The target is the FAD-binding FR-type domain of human cytochrome b5 reductase 4. The site spans several strands, nearby loops and a short helical stretch.

Target sequence: LYYRKCQLISKEDVTHDTRLFCLMLPPSTHLQVPIGQHVYLKLPITGTEIVKPYTPVSGSLLSEFKEPVLPNNKYIYFLIKIYPTGLFTPELDRLQIGDFVSVSSPEGNFKIS

The starting 63-residue minibinder: QRKLSLMEIIKAIAREYLRSQGFNPEEMSDLDILRKFREIGFPYMNNFGPEMIDEAIEEAKRQ

Backbone model:
């Protein structure tokens, strides 16, 4: 899988354990995720790399709830629950604004049907 | 800066996904939307698990 480093530009608390993350694609990168397809997020954790799939939330959906919403061709949003005993989501939640997350190309329906 | 409602966001996600799968959520009740999303919404279950969808269904039953 090809991964690109995306920068965390916002992390909003929706609830005490659920976050809305916004990641920015690198310059000159174009990535569109069809609705219902997932990407893999990759983080370095304890001397290895852990990979988990997540399905983005479209910017047009979010425009009903927040302003401004950043363009889908450069920004990707995720609604993610943080599981305190999990291996991945607590480390995702520890990221600071400006930190990077590796993001794959989209997968999903291509392999199922 | 606005505090987002989790249940409203989950309902919006469910509507968007159902549209992409050929359903017409504008002709469905919230409960029917959430139940269908619980059945076919597996791409989102890594994000927040089926338990949050189940909670939304129970809340919709009380309304």
């Amino acid at each position: 899988l090809y991964y690109r480093k995306c920068q965390l530009i916002s992390k909003e608390d929706v609830t005490h354990d659920t976050r809305l993350f916004c990641l920015m694609l690198p310059p000159s990168t174009h990535l569109q995720v069809p609705i219902g397809q997932h990407v893999y997020l990759k983080l370095p954790i304890t001397g290895t790399e852990i990979v988990k799939p997540y399905t983005p939330v479209s910017g047009s959906l979010l425009s009903e709830f927040k302003e401004p919403v950043l363009p889908n061709n450069k920004y990707i949003y995720f609604l993610i629950k943080i599981y305190p005993t999990g291996l991945f989501t607590p480390e995702l939640d520890r990221l600071q604004i400006g930190d990077f997350v590796s993001v794959s190309s989209p997968e999903g329906n291509f392999k199922i049907s | 800066q606005r505090k987002l409602s989790l249940m409203e966001i989950i309902k919006a996600i469910a509507r968007e996904y159902l549209r992409s799968q050929g359903f017409n959520p504008e002709e469905m009740s919230d409960l029917d939307i959430l139940r269908k999303f619980r059945e076919i919404g597996f791409p989102y279950m890594n994000n927040f698990g089926p338990e949050m969808i189940d909670e939304a269904i129970e809340e919709a039953k009380r309304q």

Every structure and outcome here is a computer prediction, untested by experiment. Each round makes substitutions in the parent, the best design so far.

## Round 1: Pro43 and Asn47

Q: Binder Pro43 touches target Gly36 and Thr55, while binder Asn47 hydrogen-bonds to the target backbone at Thr55, Leu79 and Lys81. Is the binder improved by proline 43 to glutamine and asparagine 47 to aspartate?

A: It appears not; predicted binding worsens. Gln43 reaches target Asn109, but the Leu79 bond disappears and the binder shifts. Aspartate's side chain cannot donate a hydrogen bond, which may explain the loss.

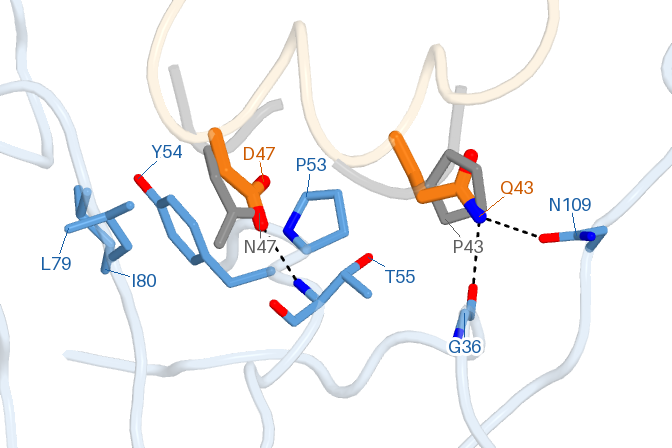
Binder substitutions Gln43 and Asp47 (orange, old side chains gray) near target Gly36, Thr55 and Leu79 (blue). Throughout, dashed lines are the polar contacts of just the one model drawn; a bond that most other predictions lack is treated as absent in the text.

## Round 2: Glu8, Phe42 and Asn47

Q: Binder Glu8 touches target Phe65, Phe42 has no stable partner, and Asn47 bonds to the target backbone. Do glutamate 8 to valine, phenylalanine 42 to tryptophan and asparagine 47 to leucine reduce affinity?

A: Yes, predicted affinity drops sharply. Leu47 rests against target Thr55 and Leu79 without hydrogen-bonding to either, probably leaving their polar backbone groups unsatisfied.

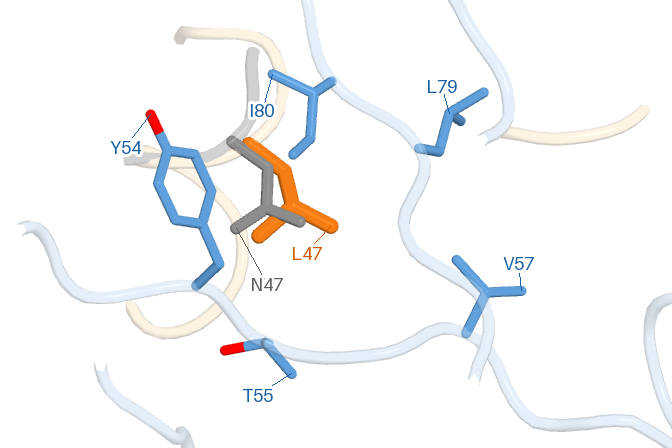
Binder substitution Leu47 near target Tyr54, Thr55 and Leu79.

## Round 3: Leu4 and Asn46

Q: Binder Leu4 contacts target Val14 and Phe65, and Asn46 contacts target Pro53. Are leucine 4 to methionine and asparagine 46 to glutamine bad news for binding?

A: No, predicted binding rises slightly, and both carry forward. Gln46 keeps the Pro53 contact, while Met4 only grazes target Leu61. The contacts don't explain the gain.

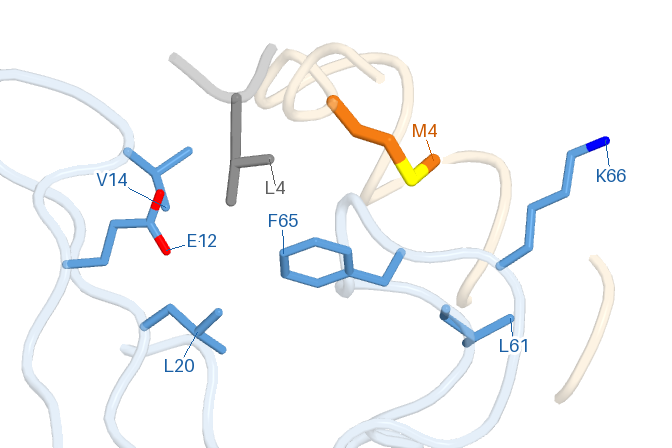
Binder substitution Met4 near target Val14, Leu61 and Phe65.

## Round 4: Ser5, Ile9 and Ala60

Q: Of these binder residues, only Ile9 steadily touches the target, at Val14. What happens with serine 5 to threonine, isoleucine 9 to leucine and alanine 60 to valine?

A: Predicted affinity holds steady, so the parent stays. Leu9 additionally reaches target Leu79, without evident benefit.

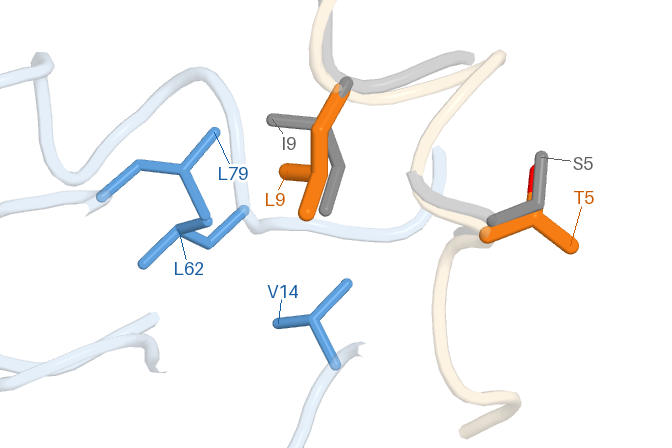
Binder substitutions Leu9 and Thr5, with target Val14, Leu62 and Leu79.

## Round 5: Ala12, Pro43 and Asn47

Q: Binder Ala12 touches target Leu61, while Pro43 and Asn47 both bond to target Thr55. Do alanine 12 to tyrosine, proline 43 to asparagine and asparagine 47 to valine improve the binder?

A: It appears not; modelled binding is far worse. Tyr12 and Asn43 add hydrogen bonds, but Val47 loses those to target Thr55 and Leu79, which plausibly matter more.

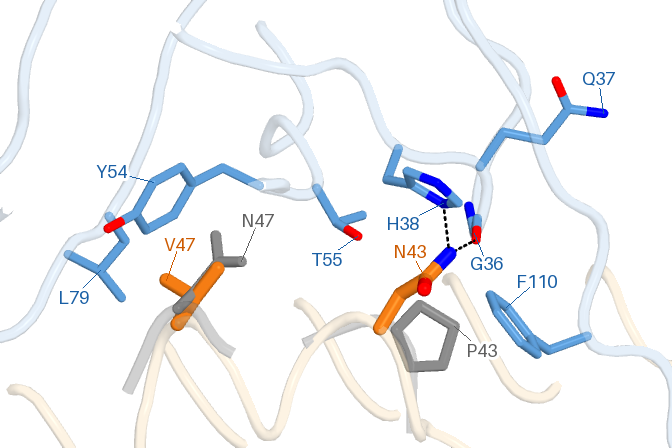
Binder substitutions Val47 and Asn43 near target His38, Thr55 and Leu79.

## Round 6: Glu8 and Pro50

Q: Neither binder residue has a stable target contact in this parent. Do glutamate 8 to asparagine and proline 50 to leucine reduce affinity?

A: No, predicted affinity seems steady, and neither is kept. Asn8 meets target Phe65, perhaps offset by contacts lost at target Val14.

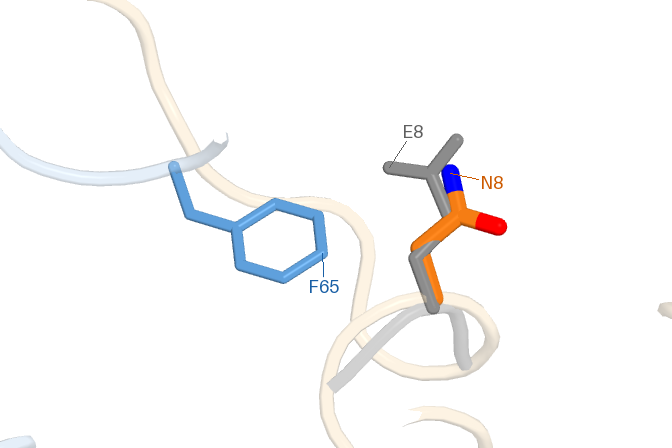
Binder substitution Asn8 beside target Phe65.

## Round 7: Arg2, Glu16 and Gln46

Q: Binder Arg2 grazes target Glu64; Glu16 contacts target Ile35, Ser58 and Leu61; Gln46 touches target Pro53. Are arginine 2 to lysine, glutamate 16 to tyrosine and glutamine 46 to tryptophan bad news?

A: Yes, predicted binding suffers. Lys2 and Trp46 gain partners, but the binder's first helix loses contacts with target Val14, Gly36 and Val57. The bulky rings may disturb its seating.

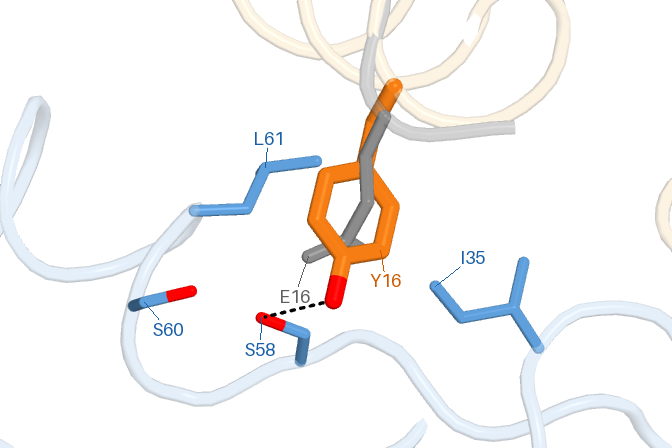
Binder substitution Tyr16 near target Ile35, Ser58 and Leu61.

## Round 8: Ile9, Asn47 and Glu51

Q: Binder Ile9 touches target Val14, Asn47 holds the target backbone, and Glu51 forms a salt bridge with target Lys81. What happens with isoleucine 9 to phenylalanine, asparagine 47 to tryptophan and glutamate 51 to tryptophan?

A: Predicted affinity falls steeply. The binder cannot be placed reliably, so its new contacts are unknown. Replacing two polar anchors with large rings is a plausible cause.

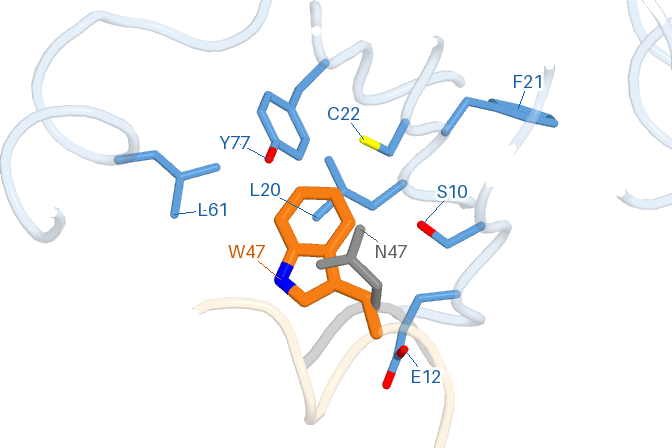
Binder substitution Trp47, with the parent overlaid on the new pose, near target Leu20, Cys22 and Tyr77.

## Round 9: Lys3, Pro50 and Met52

Q: Binder Lys3 pairs with target Glu12, Pro50 lacks a partner, and Met52 leans on target Lys81. Is the binder improved by lysine 3 to proline, proline 50 to leucine and methionine 52 to aspartate?

A: It appears not; predicted binding hardly changes, and the parent stays. Asp52 forms a salt bridge with Lys81, possibly balancing the one lost at Glu12.

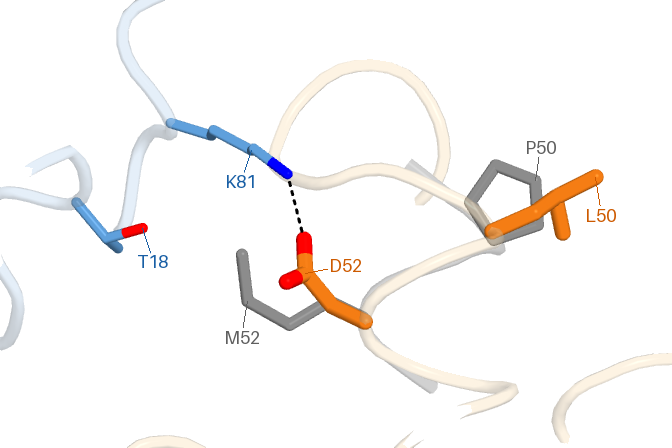
Binder substitutions Asp52 and Leu50, with target Thr18 and Lys81.

## Round 10: Met7 and Ala60

Q: Neither binder residue consistently touches the target. Do methionine 7 to glutamate and alanine 60 to valine reduce affinity?

A: No, computed affinity seems steady, probably because both replacements also sit outside the interface. Neither is kept.

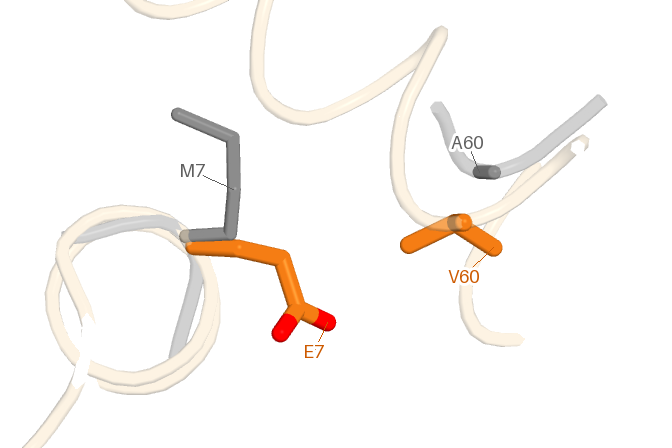
Binder substitutions Glu7 and Val60, with no target residue close enough to draw.

## Round 11: Glu8, Ile9 and Met45

Q: Here only binder Ile9 has a stable partner, target Val14. Are glutamate 8 to asparagine, isoleucine 9 to leucine and methionine 45 to arginine bad news?

A: No, good news: predicted binding rises, and all three carry forward. Asn8 touches target Phe65, Leu9 spans target Val14, Phe65 and Leu79, and Arg45 finds no lasting partner. Fuller coverage of this hydrophobic patch may help, but Asn8 and Leu9 each appeared in neutral rounds, so the gain could need their pairing or Arg45.

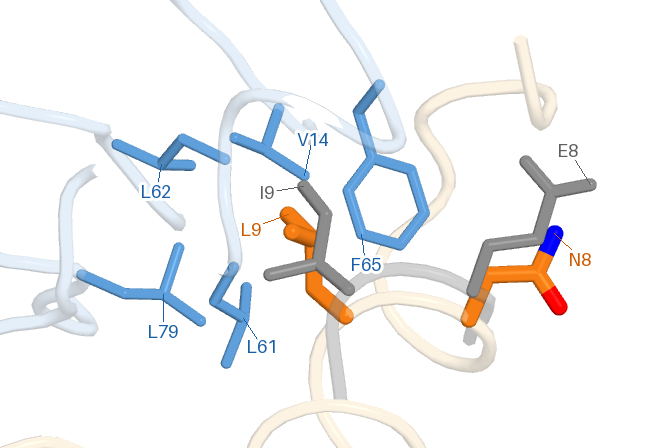
Binder substitutions Leu9 and Asn8 near target Val14, Phe65 and Leu79.

## Round 12: Ser5, Pro50 and Ala56

Q: Binder Ser5 brushes target Val14; the others lack stable contacts. What happens with serine 5 to threonine, proline 50 to leucine and alanine 56 to valine?

A: Predicted affinity rises, making this the parent. None of the three gains a contact, though binder Met4 now reaches target Leu20. The effect may be indirect, and no single substitution can be credited.

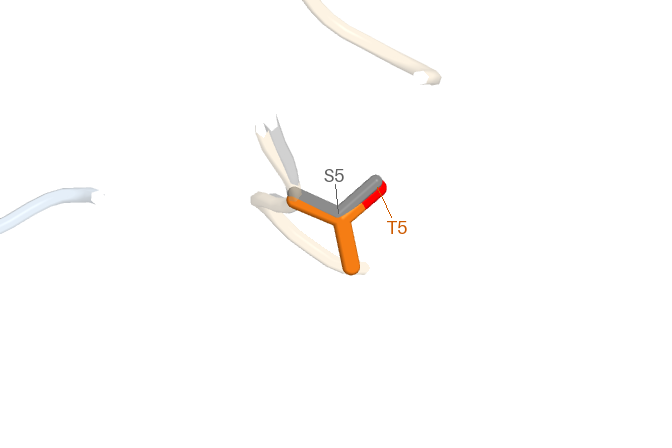
Binder substitution Thr5, with no target residue close enough to draw.

## Round 13: Leu6, Phe42 and Gly49

Q: Binder Leu6 sits on target Val14 and Thr15, Phe42 touches target Phe110, and Gly49's backbone bonds to target Tyr83. Do leucine 6 to tryptophan, phenylalanine 42 to tyrosine and glycine 49 to glutamine improve the binder?

A: It appears not; predicted binding worsens greatly. Trp6 and Gln49 keep those partners, Tyr42 moves to target Ile112, and the binder's N-terminus loses contacts. Extra bulk or the loss of glycine's flexibility may strain the fit.

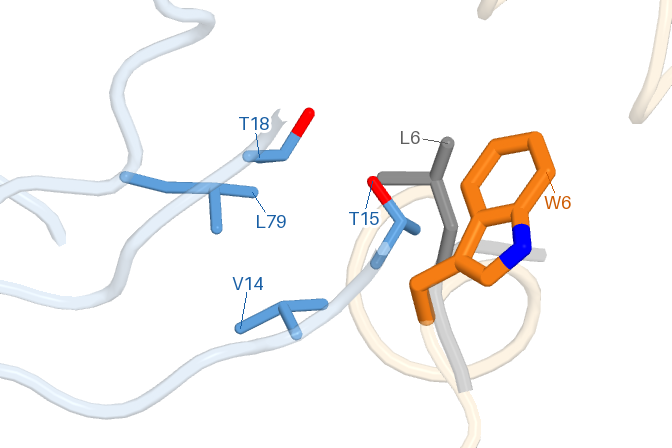
Binder substitution Trp6 near target Val14 and Thr15.

## Round 14: Asn47 and Gly49

Q: Binder Asn47 bonds to target Thr55, Leu79 and Lys81, and Gly49 to target Tyr83. Do asparagine 47 to tryptophan and glycine 49 to tyrosine reduce affinity?

A: Yes, predicted affinity decreases sharply. Trp47 shifts toward target His38 and Pro53, while Tyr49 takes over the Thr55 and Leu79 bonds. Tryptophan is probably too large for asparagine's niche.

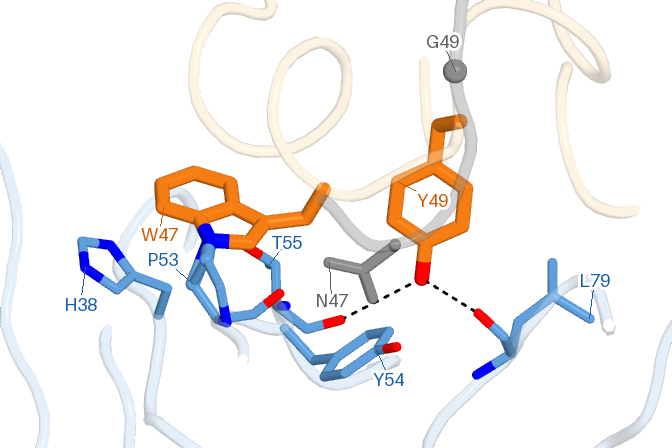
Binder substitutions Trp47 and Tyr49, with the parent overlaid on the new pose, near target Pro53, Thr55 and Leu79.

## Round 15: Asn8, Ile13 and Pro43

Q: Binder Asn8 touches target Phe65; Ile13, target Val57 and Leu61; Pro43, target Gly36 and Thr55. Are asparagine 8 to isoleucine, isoleucine 13 to valine and proline 43 to threonine bad news?

A: Yes, modelled binding suffers badly. Ile8 leaves Phe65, Val13 keeps its partners, and Thr43 adds hydrogen bonds. Those may not compensate for losing proline's rigidity and isoleucine's larger surface.

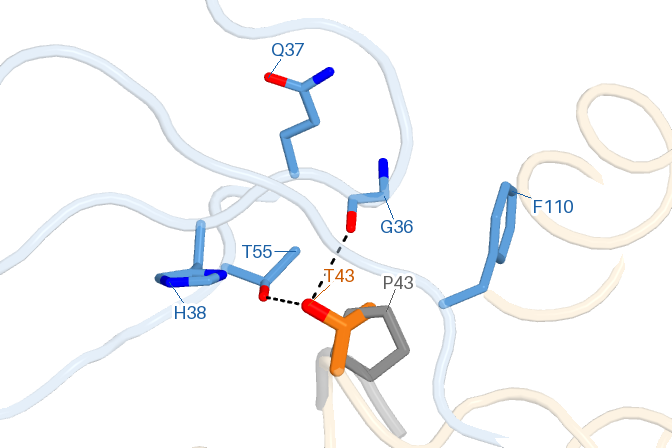
Binder substitution Thr43 near target Gly36 and Thr55.

## Round 16: Thr5, Leu6 and Tyr17

Q: Binder Thr5 skims target Val14, Leu6 covers target Val14 and Thr15, and Tyr17 meets target Gly36. What happens with threonine 5 to valine, leucine 6 to threonine and tyrosine 17 to leucine?

A: Predicted affinity plunges. Val5 reaches target Phe65, but Thr6 scarcely contacts leucine's former partners, and Leu17 trades Gly36 for target Phe110. Looser packing along the first helix is a likely contributor.

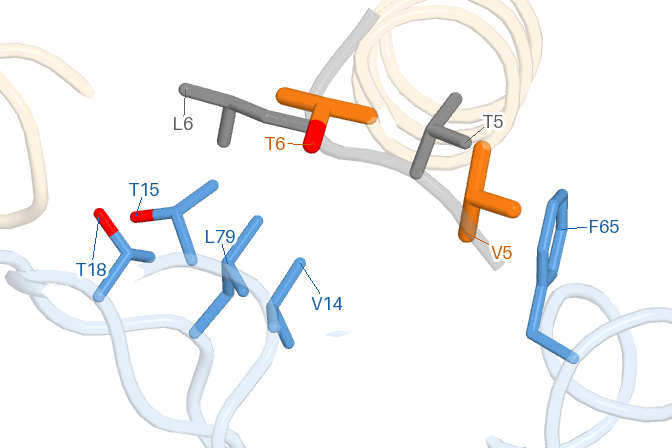
Binder substitutions Thr6 and Val5 near target Val14, Thr15 and Phe65.

## What this target wants

The best design comes from round 12 and is predicted to bind far better than the start. It carries Met4, Thr5, Asn8, Leu9, Arg45, Gln46, Leu50 and Val56.

Final sequence: QRKMTLMNLIKAIAREYLRSQGFNPEEMSDLDILRKFREIGFPYRQNFGLEMIDEVIEEAKRQ

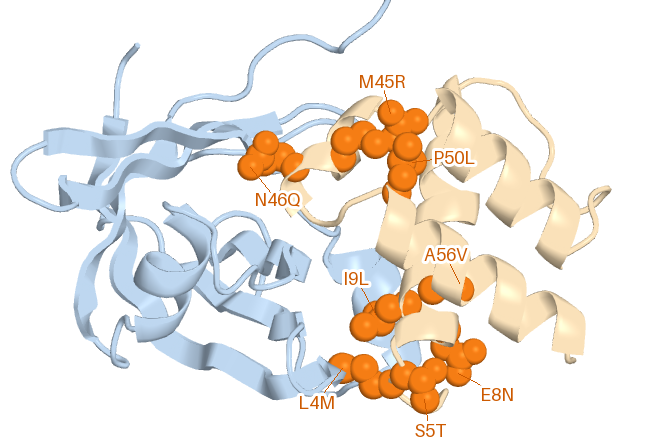
The final complex, target pale blue and binder pale orange, with side chains that differ from the start as orange spheres.

The predictions favor asparagine at binder position 47, where a compact amide can hydrogen-bond to the target backbone at Thr55 and Leu79. Designs with aspartate, leucine, valine or tryptophan there all fare worse, as do all those replacing Pro43, although each includes other substitutions. Nearby, the favored design keeps Gly49 against target Tyr83 and acidic Glu51 paired with target Lys81.

Along the first helix, the predictions favor medium-sized aliphatic side chains: binder Leu6, Leu9 and Ile13 cover target Val14, Val57, Leu61, Phe65 and Leu79. Binder Glu16 adds a hydrogen bond to target Ser58, and Tyr17 rests on target Gly36.

Binder positions 7, 50 and 60, outside the interface, appear tolerant. The predictions argue against adding large aromatic rings at the interface, or giving up Asn47's bonds in exchange for more contacts elsewhere.